Designing a minibinder for an HTH asnC-type domain-containing protein

The binder covers an exposed β-strand of an HTH asnC-type domain-containing protein, along with parts of the neighbouring helices and loops. This surface offers backbone groups for strand pairing, aromatic and aliphatic side chains for packing, and a cluster of charged residues toward one end.

Target sequence: MASQKSLELDAFDIAILNAVQRCYTTPLRVIGEEVNLSTAAVQRRIKRMEEAGVIVGNVAVVDPERVGKPITVIVEVHAERTNTAAVAALKKALSGPEVQQCYYVTGEADFVLILNVATMTEYEALARRLFDDNDNIKWYHTAVVLNRVKVGLEVPLG

Starting minibinder, 94 residues: SLDRVVIRLSDDVLVVVKKRDPDTVVIMLYADLDGNGDDNFTFLSQRVVRLRPEDLGKPLKLSFNPDLKATLELIGDKITVTIDYKGKKFTVSD

A model of the two together, with the target as the first chain:
């Protein structure tokens, strides 16, 4: 990750990462049996990867539909001003708690956001506050997700 | 006038163009996804675009998908929106 010092990962680290990405609560002994390491060695490697920022978190993954937010939208945002200070302000403005994911991207859009809302009325209110009220936003494009075909954070490791 | 213009692009696709604020144009895309001809249109996407005096004479080109594109232009104080659907053009203006 460009924002943190890179830790050199060996084959055991990769195997551990694959196991924990599938299920973070897998007992360390079970992971050790899978990758041919002692429980203590697995624990040390996980801790090292957490401290180095290779593992950045462990959280529950929630189905938005089952918690009353069945509408997912993907929003592309294009800025008027793209100097360093303006972009920093947009990154802050577009990374609040209502935004599930926000990416600063190449191409015609500058940012891509993922939002989950209960209704389109709720989305319209959120869009006014996040986008319409921000005078540095030239345009934004809302795409309604028809089906969440595959949603996850797993990074394929070779 | 761009108060609210509905453009039926096909049996299954329509676009609504409107001016939401003096400087803001909204283009909304709807489609009949089941294709049974019951005119039950689903909102799929939108573009919200802010046009300012510095945009005078500078066409802004936007794409919704490979088949549907829009060009917005401010000429004087008049906003013109051209919708291009599969090569067919539809123009609306203030």
């Amino acid at each position: 990750m460009a924002s943190q010092k890179s830790l050199e990962l060996d084959a055991f680290d990769i195997a551990i990462l694959n196991a924990v990405q599938r299920c973070y609560t897998t007992p360390l002994r079970v992971i050790g049996e899978e990758v041919n390491l002692s429980t203590a060695a697995v624990q040390r490697r996980i801790k090292r990867m957490e401290e180095a920022g290779v593992i950045v978190g462990n959280v529950a993954v929630v189905d938005p539909e089952r918690v009353g937010k069945p509408i997912t939208v993907i929003v592309e945002v294009h800025a008027e001003r793209t100097n360093t200070a303006a972009v920093a302000a947009l990154k802050k403005a577009l990374s609040g708690p209502e935004v599930q994911q926000c990416y600063y991207v190449t191409g015609e859009a500058d940012f891509v956001l993922i939002l989950n809302v209960a209704t389109m009325t709720e989305y319209e209110a959120l869009a006014r506050r996040l986008f319409d009220d921000n005078d540095n936003i030239k345009w934004y494009h809302t795409a309604v997700v028809l089906n969440r075909v595959k949603v996850g954070l797993e990074v394929p490791l070779g | 006038s761009l108060d609210r213009v509905v453009i039926r692009l096909s049996d299954d696709v329509l676009v609504v163009v409107k001016k939401r604020d003096p400087d803001t144009v909204v283009i909304m895309l709807y489609a009949d996804l089941d294709g049974n001809g019951d005119d039950n249109f689903t909102f799929l996407s939108q573009r919200v675009v802010r046009l300012r005096p510095e945009d005078l004479g500078k066409p802004l080109k936007l794409s919704f998908n490979p088949d549907l594109k829009a060009t917005l232009e401010l000429i004087g104080d008049k906003i013109t929106v051209t919708i291009d659907y599969k090569g067919k053009k539809f123009t609306v203006s203030d």

At the start, the binder's fourth strand pairs with the target: Leu44, Gln46, Val48 and Arg50 make backbone hydrogen bonds to target Val144, Thr142, Tyr140 and Lys138, respectively. All structures and binding effects here are model predictions, so experiments might show something different. Each design is made from, and compared with, the current lead, meaning the best design so far.

Design 1. What happens with R20L/R52M, which puts hydrophobic residues in place of arginines in the binder's second strand and a loop? Result: The design underperforms the start by a wide margin in silico and is dropped. Binder Arg20 forms a salt bridge with target Asp132, and Arg52 hydrogen-bonds to the backbone of target Asp135, although each also lies near a target arginine. Neither replacement can make such side-chain bonds. The variant cannot be placed reliably on the target, so its contacts are unknown, and neither replacement can be singled out.

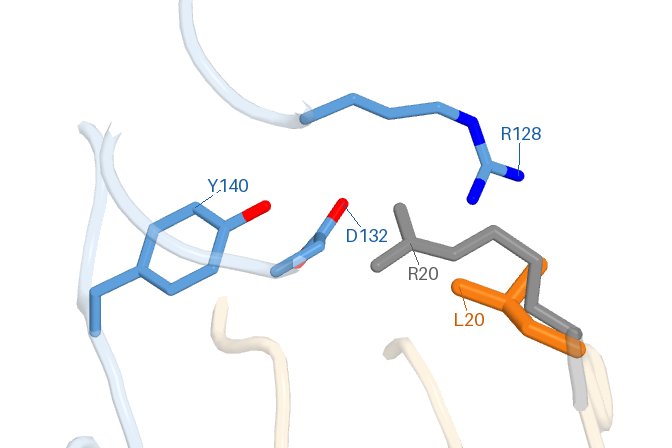
R20L laid onto the earlier design's pose, with the old side chain gray, the new one orange, and target Arg128, Asp132 and Tyr140 blue. Throughout, dashed lines are the polar contacts of just the one model drawn; some don't hold up in repeat predictions, and the text doesn't count them.

Design 2. How does T24R, in the binder's third strand, fare? Result: It outperforms the start in silico and becomes the current lead. Thr24 has no stable contact with the target, whereas Arg24 rests against target Asp132, forms a salt bridge with it and hydrogen-bonds to its backbone. The reach and positive charge of arginine probably outweigh the loss of binder Arg50's hydrogen bonds to the backbones of target Asn134 and Ile137.

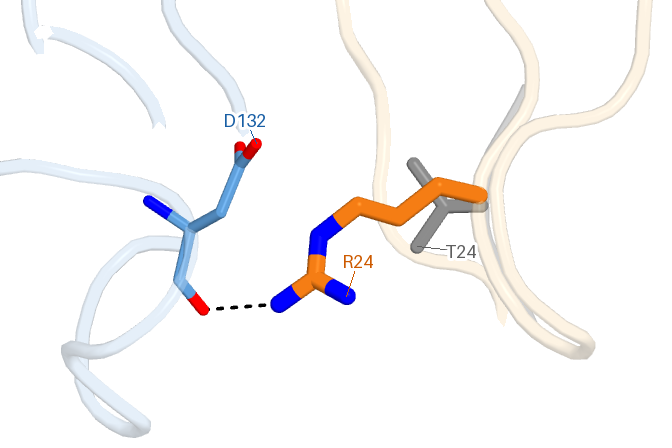
T24R beside target Asp132.

Design 3. What does R20M do by itself in the binder's second strand? Result: This design underperforms the current lead in silico and is set aside. In the lead, Arg20 forms salt bridges with target Glu124 and Asp132 and a hydrogen bond with Tyr140. Methionine only packs against Asp132. At this stage, those polar contacts seem to be worth more than relief from the like charge of target Arg128.

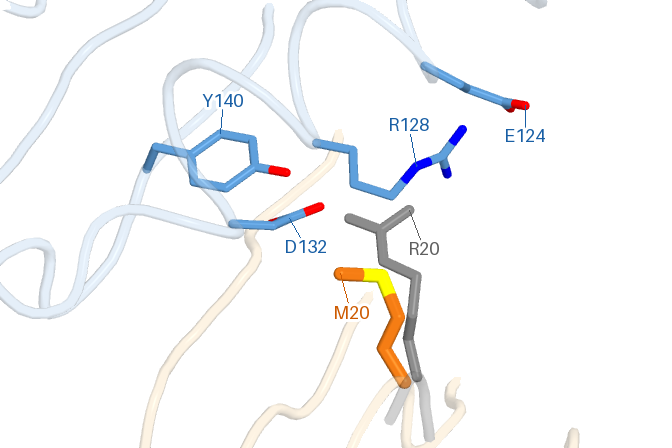
R20M with target Glu124, Arg128, Asp132 and Tyr140.

Design 4. What follows from R50W/L51W, placing tryptophans where the binder's fourth strand turns into a loop? Result: In silico, the pair heavily underperforms, and the lead stands. Trp50 keeps the backbone pairing with target Lys138 and lies against Asp135, but arginine's hydrogen bonds to the backbones of target Asp132 and Asp135 disappear. Binder position 51 only grazes Lys138 before and after. Lost hydrogen bonds are a plausible cause, though added bulk at either position could contribute.

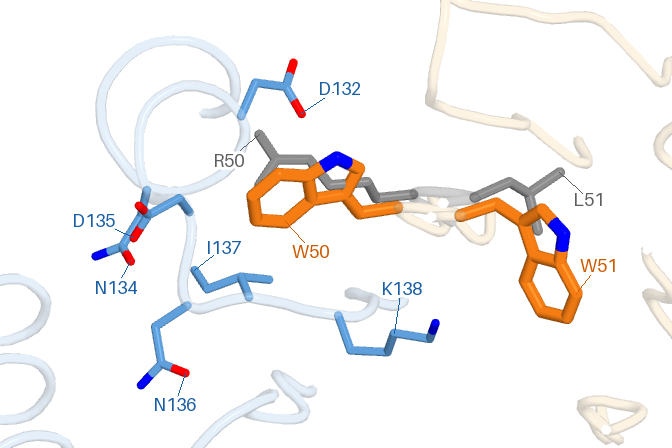
R50W/L51W near target Asp132, Asn134, Asp135 and Lys138.

Design 5. How does the binder respond to R24Y/V49L, in its third and fourth strands? Result: It underperforms in silico, so neither replacement is kept. Tyr24 still touches target Asp132 but lacks arginine's salt bridge and hydrogen bond. Leu49 retains valine's contact with target Trp139 and also reaches Lys138. Removing the charge opposite Asp132 is the likelier explanation, but the pair does not isolate it.

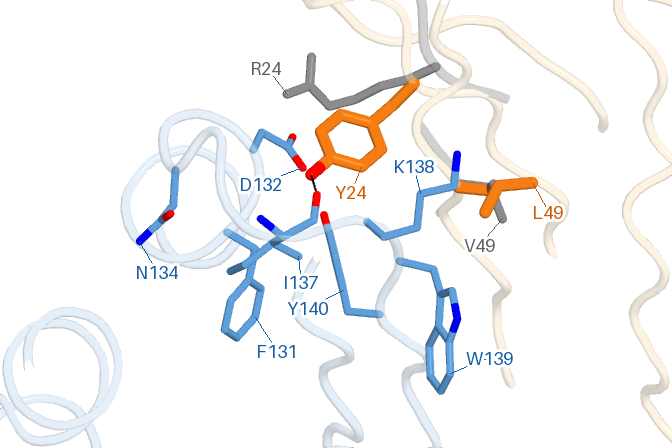
R24Y/V49L with target residues including Asp132, Lys138 and Trp139.

Design 6. What is the effect of F43Q, trading an aromatic ring for an amide in the binder's fourth strand? Result: The design ties with the current lead in silico and is not adopted. Phe43 packs against target Met120 and Val144, which glutamine hardly reaches. Meanwhile, binder Leu44 gains contact with target Leu146, and binder Phe64 with target His141. These gains may compensate, or the ring may simply contribute little.

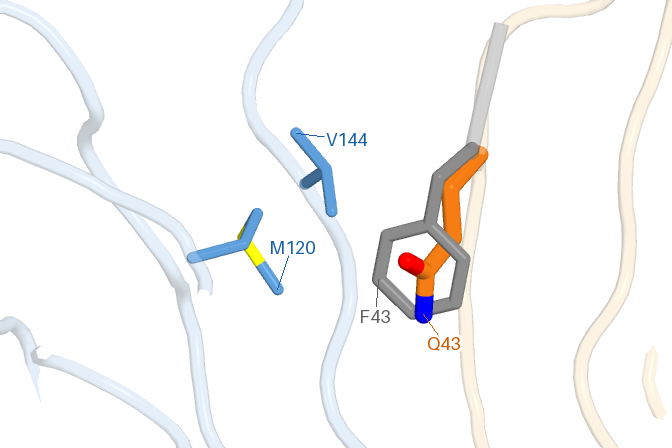
F43Q opposite target Met120 and Val144.

Design 7. What if Q46E adds a negative charge to the same strand? Result: Performance in silico is about the same, and the lead is retained. Glu46 preserves the backbone pairing and packing with target Thr142 and adds a side-chain hydrogen bond to it. That bond may only repay the cost of drawing a charged group partly out of water.

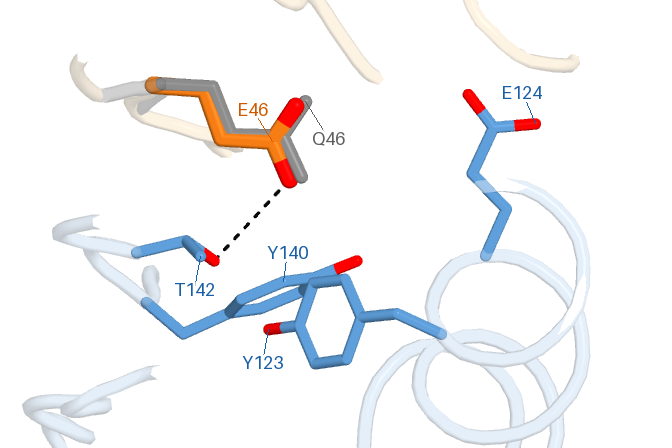
Q46E with target Tyr123, Glu124, Tyr140 and Thr142.

Design 8. Where does L44M, a more flexible side chain on the binder's pairing strand, leave the design? Result: It draws level in silico, and Leu44 stays. The backbone hydrogen bond to target Val144 persists and methionine reaches target Leu146, while binder Arg47 loses its hydrogen bond to target His141. Gain and loss may roughly cancel.

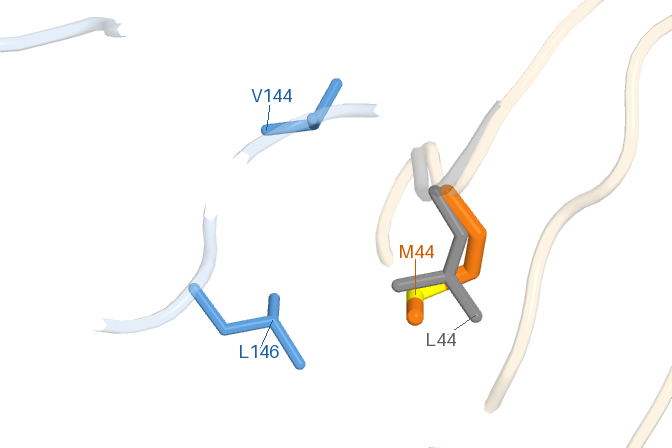
L44M beside target Val144 and Leu146.

Design 9. What comes of L56E, which makes a binder loop residue acidic? Result: There is no appreciable change in silico, and the replacement is left out. Neither leucine nor glutamate keeps contact with the target here, which probably explains the indifference.

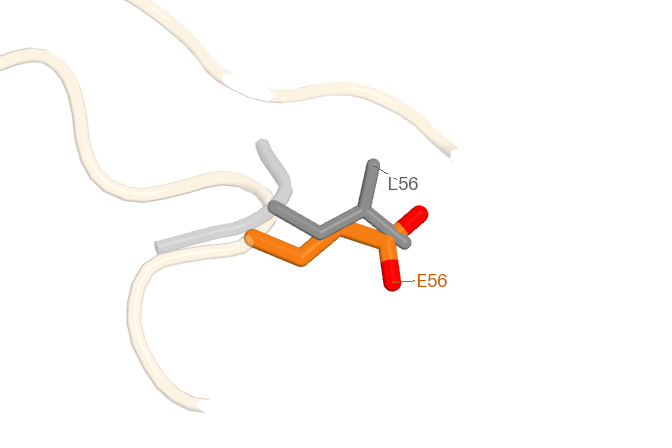
L56E, with no target residue near enough to draw.

Design 10. How does L62F, in the binder's fifth strand, compare? Result: It far outperforms the current lead in silico and takes its place. Leu62 touches target Trp139 in the starting design but has no lasting target contact once Arg24 is present. Phe62 packs against target His141. In addition, binder Ser45 gains hydrogen bonds to His141 and the backbone of target Thr142, and binder Arg52 meets target Glu80, although binder Leu33 parts from target Leu146. The larger ring plausibly fills a gap and helps seat the neighbouring strand.

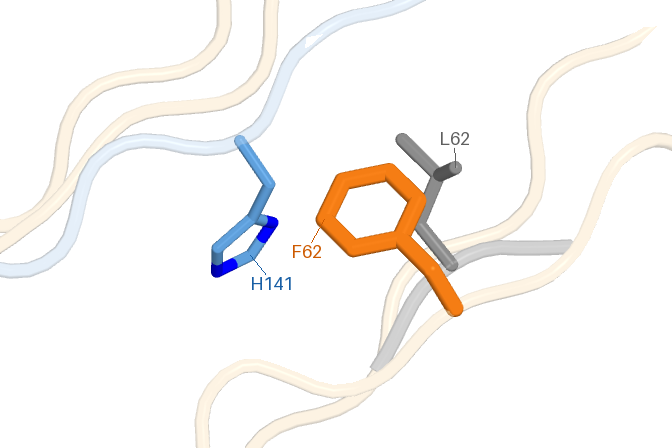
L62F next to target His141.

Design 11. What does L44V/Q46L do to the binder's fourth strand? Result: The design underperforms severely in silico and is discarded. Both positions keep their backbone bonds to target Val144 and Thr142, and Leu46 adds packing against Thr142. Binder Phe64 loses contact with target His141, while binder Leu33 and Phe62 gain contact with target Leu146 and Trp139, respectively. These contacts do not explain so large a drop.

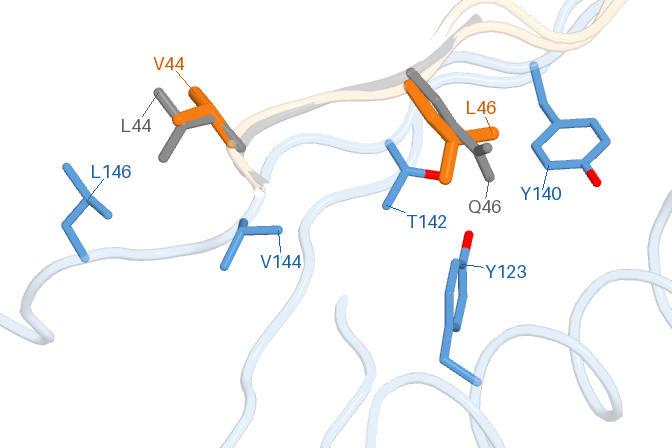
L44V/Q46L with target Tyr123, Tyr140, Thr142, Val144 and Leu146.

Design 12. And what about Q46S/R47Y, at adjacent positions on that strand? Result: The pair outperforms the current lead in silico, and both replacements are carried forward. Ser46 maintains the backbone bond to target Thr142. Tyr47 packs against target Trp139 and His141 as arginine does, but gives up a salt bridge to Glu108 and a hydrogen bond to His141. Binder Phe62 gains contact with Trp139, while binder Phe64 leaves His141. An aromatic cluster may suit these target rings, although the smaller residue at 46 could also be responsible.

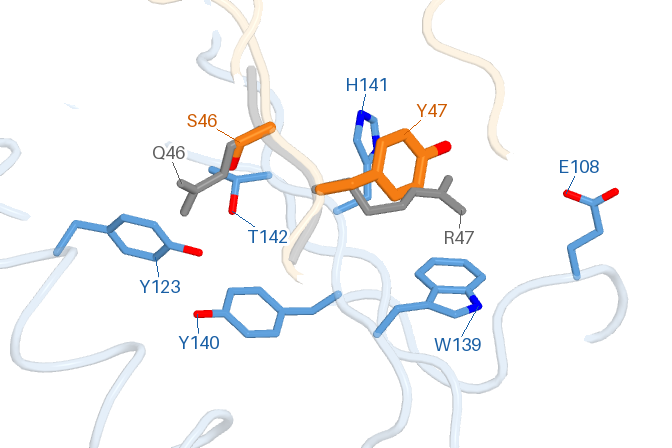
Q46S/R47Y with target residues including Glu108, Trp139, His141 and Thr142.

Design 13. What happens when R20P puts proline in the binder's second strand? Result: The design matches the lead in silico, and Arg20 remains. Arginine's salt bridge to target Asp132 and hydrogen bond to Tyr140 vanish, and proline makes no stable contact instead. Given the setback with R20M, the contacts alone do not account for this. Perhaps the interface depends less on position 20 after the replacements at 46, 47 and 62.

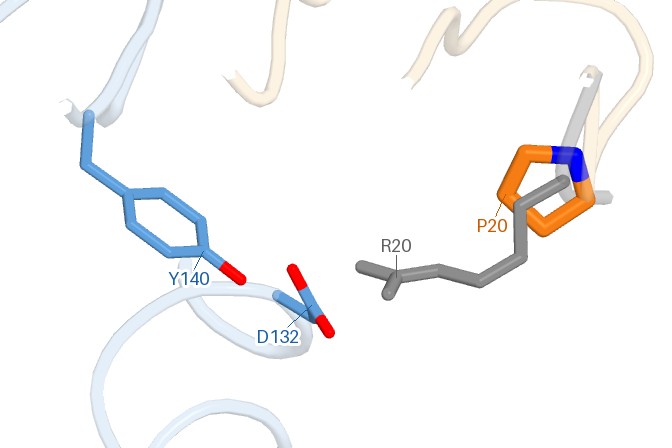
R20P near target Asp132 and Tyr140.

Design 14. How does V49A, shortening a side chain on the binder's fourth strand, turn out? Result: In silico it is on a par with the lead, which is unchanged. Valine packs against target Trp139, whereas alanine only brushes Trp139 and Lys138. With binder Tyr47 and Phe62 also against that tryptophan, valine's share may be dispensable.

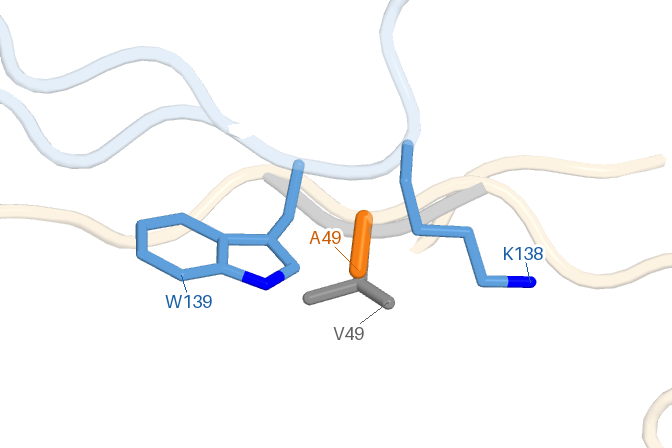
V49A beside target Lys138 and Trp139.

Design 15. What does R52K, exchanging one positive residue for another in a binder loop, bring? Result: The design performs comparably in silico and is not taken up. Arg52 forms a salt bridge with target Glu80 and a hydrogen bond to the backbone of target Asp135. Lysine makes neither and sits near the like-charged target Arg81, suggesting that these loop contacts add little to predicted binding in this lead.

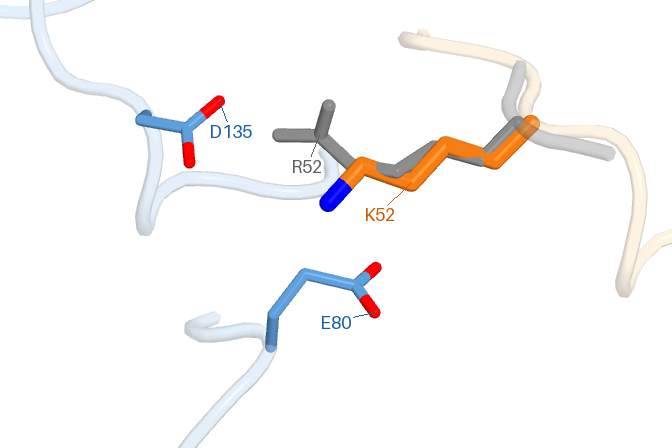
R52K with target Glu80 and Asp135.

Design 16. What if P22D swaps a proline in a binder loop for aspartate? Result: The outcome in silico is essentially unchanged, so the lead holds. Neither residue engages the target consistently, and the added charge and backbone freedom appear to be tolerated.

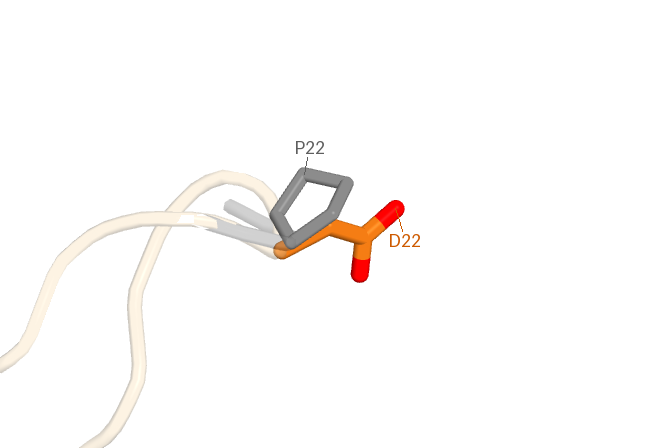
P22D, with no target residue close enough to show.

The best design overall is design 12, which carries T24R/Q46S/R47Y/L62F. It far outperforms the start in silico, and its interface is predicted with confidence.

Final sequence: SLDRVVIRLSDDVLVVVKKRDPDRVVIMLYADLDGNGDDNFTFLSSYVVRLRPEDLGKPLKFSFNPDLKATLELIGDKITVTIDYKGKKFTVSD

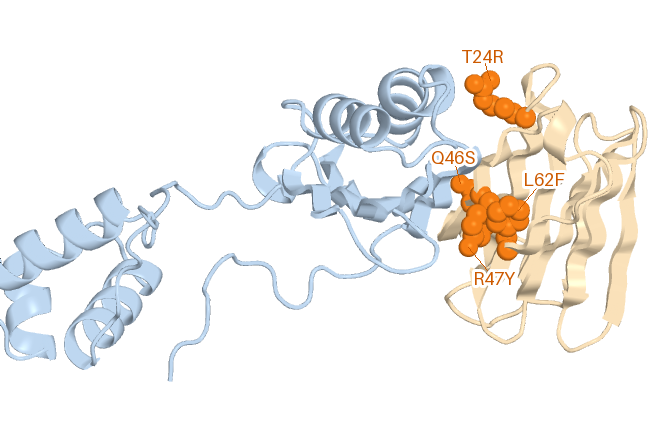
The final complex, with the target pale blue, the binder pale orange, and side chains that differ from the start as orange spheres.

What does this target want from a binder? The predictions favor a strand that pairs through binder positions 44, 46, 48 and 50 with the target backbone from Val144 to Lys138. Beside it, they favor aromatic packing around target Trp139 and His141: phenylalanine at binder position 62 has the clearest support, while tyrosine at 47 is supported only together with serine at 46. Toward target Asp132, they favor long, positive hydrogen-bond donors, namely arginine at binder position 24 and probably at 50. Arginine at 20 is a sensible default, though dispensable in the best design.

Binder positions 22, 43, 49, 52 and 56 tolerate the single replacements tried. The predictions caution against exchanging the arginines around the acidic patch for hydrophobic or aromatic residues, and against combining valine at 44 with leucine at 46, even with the backbone pairing intact.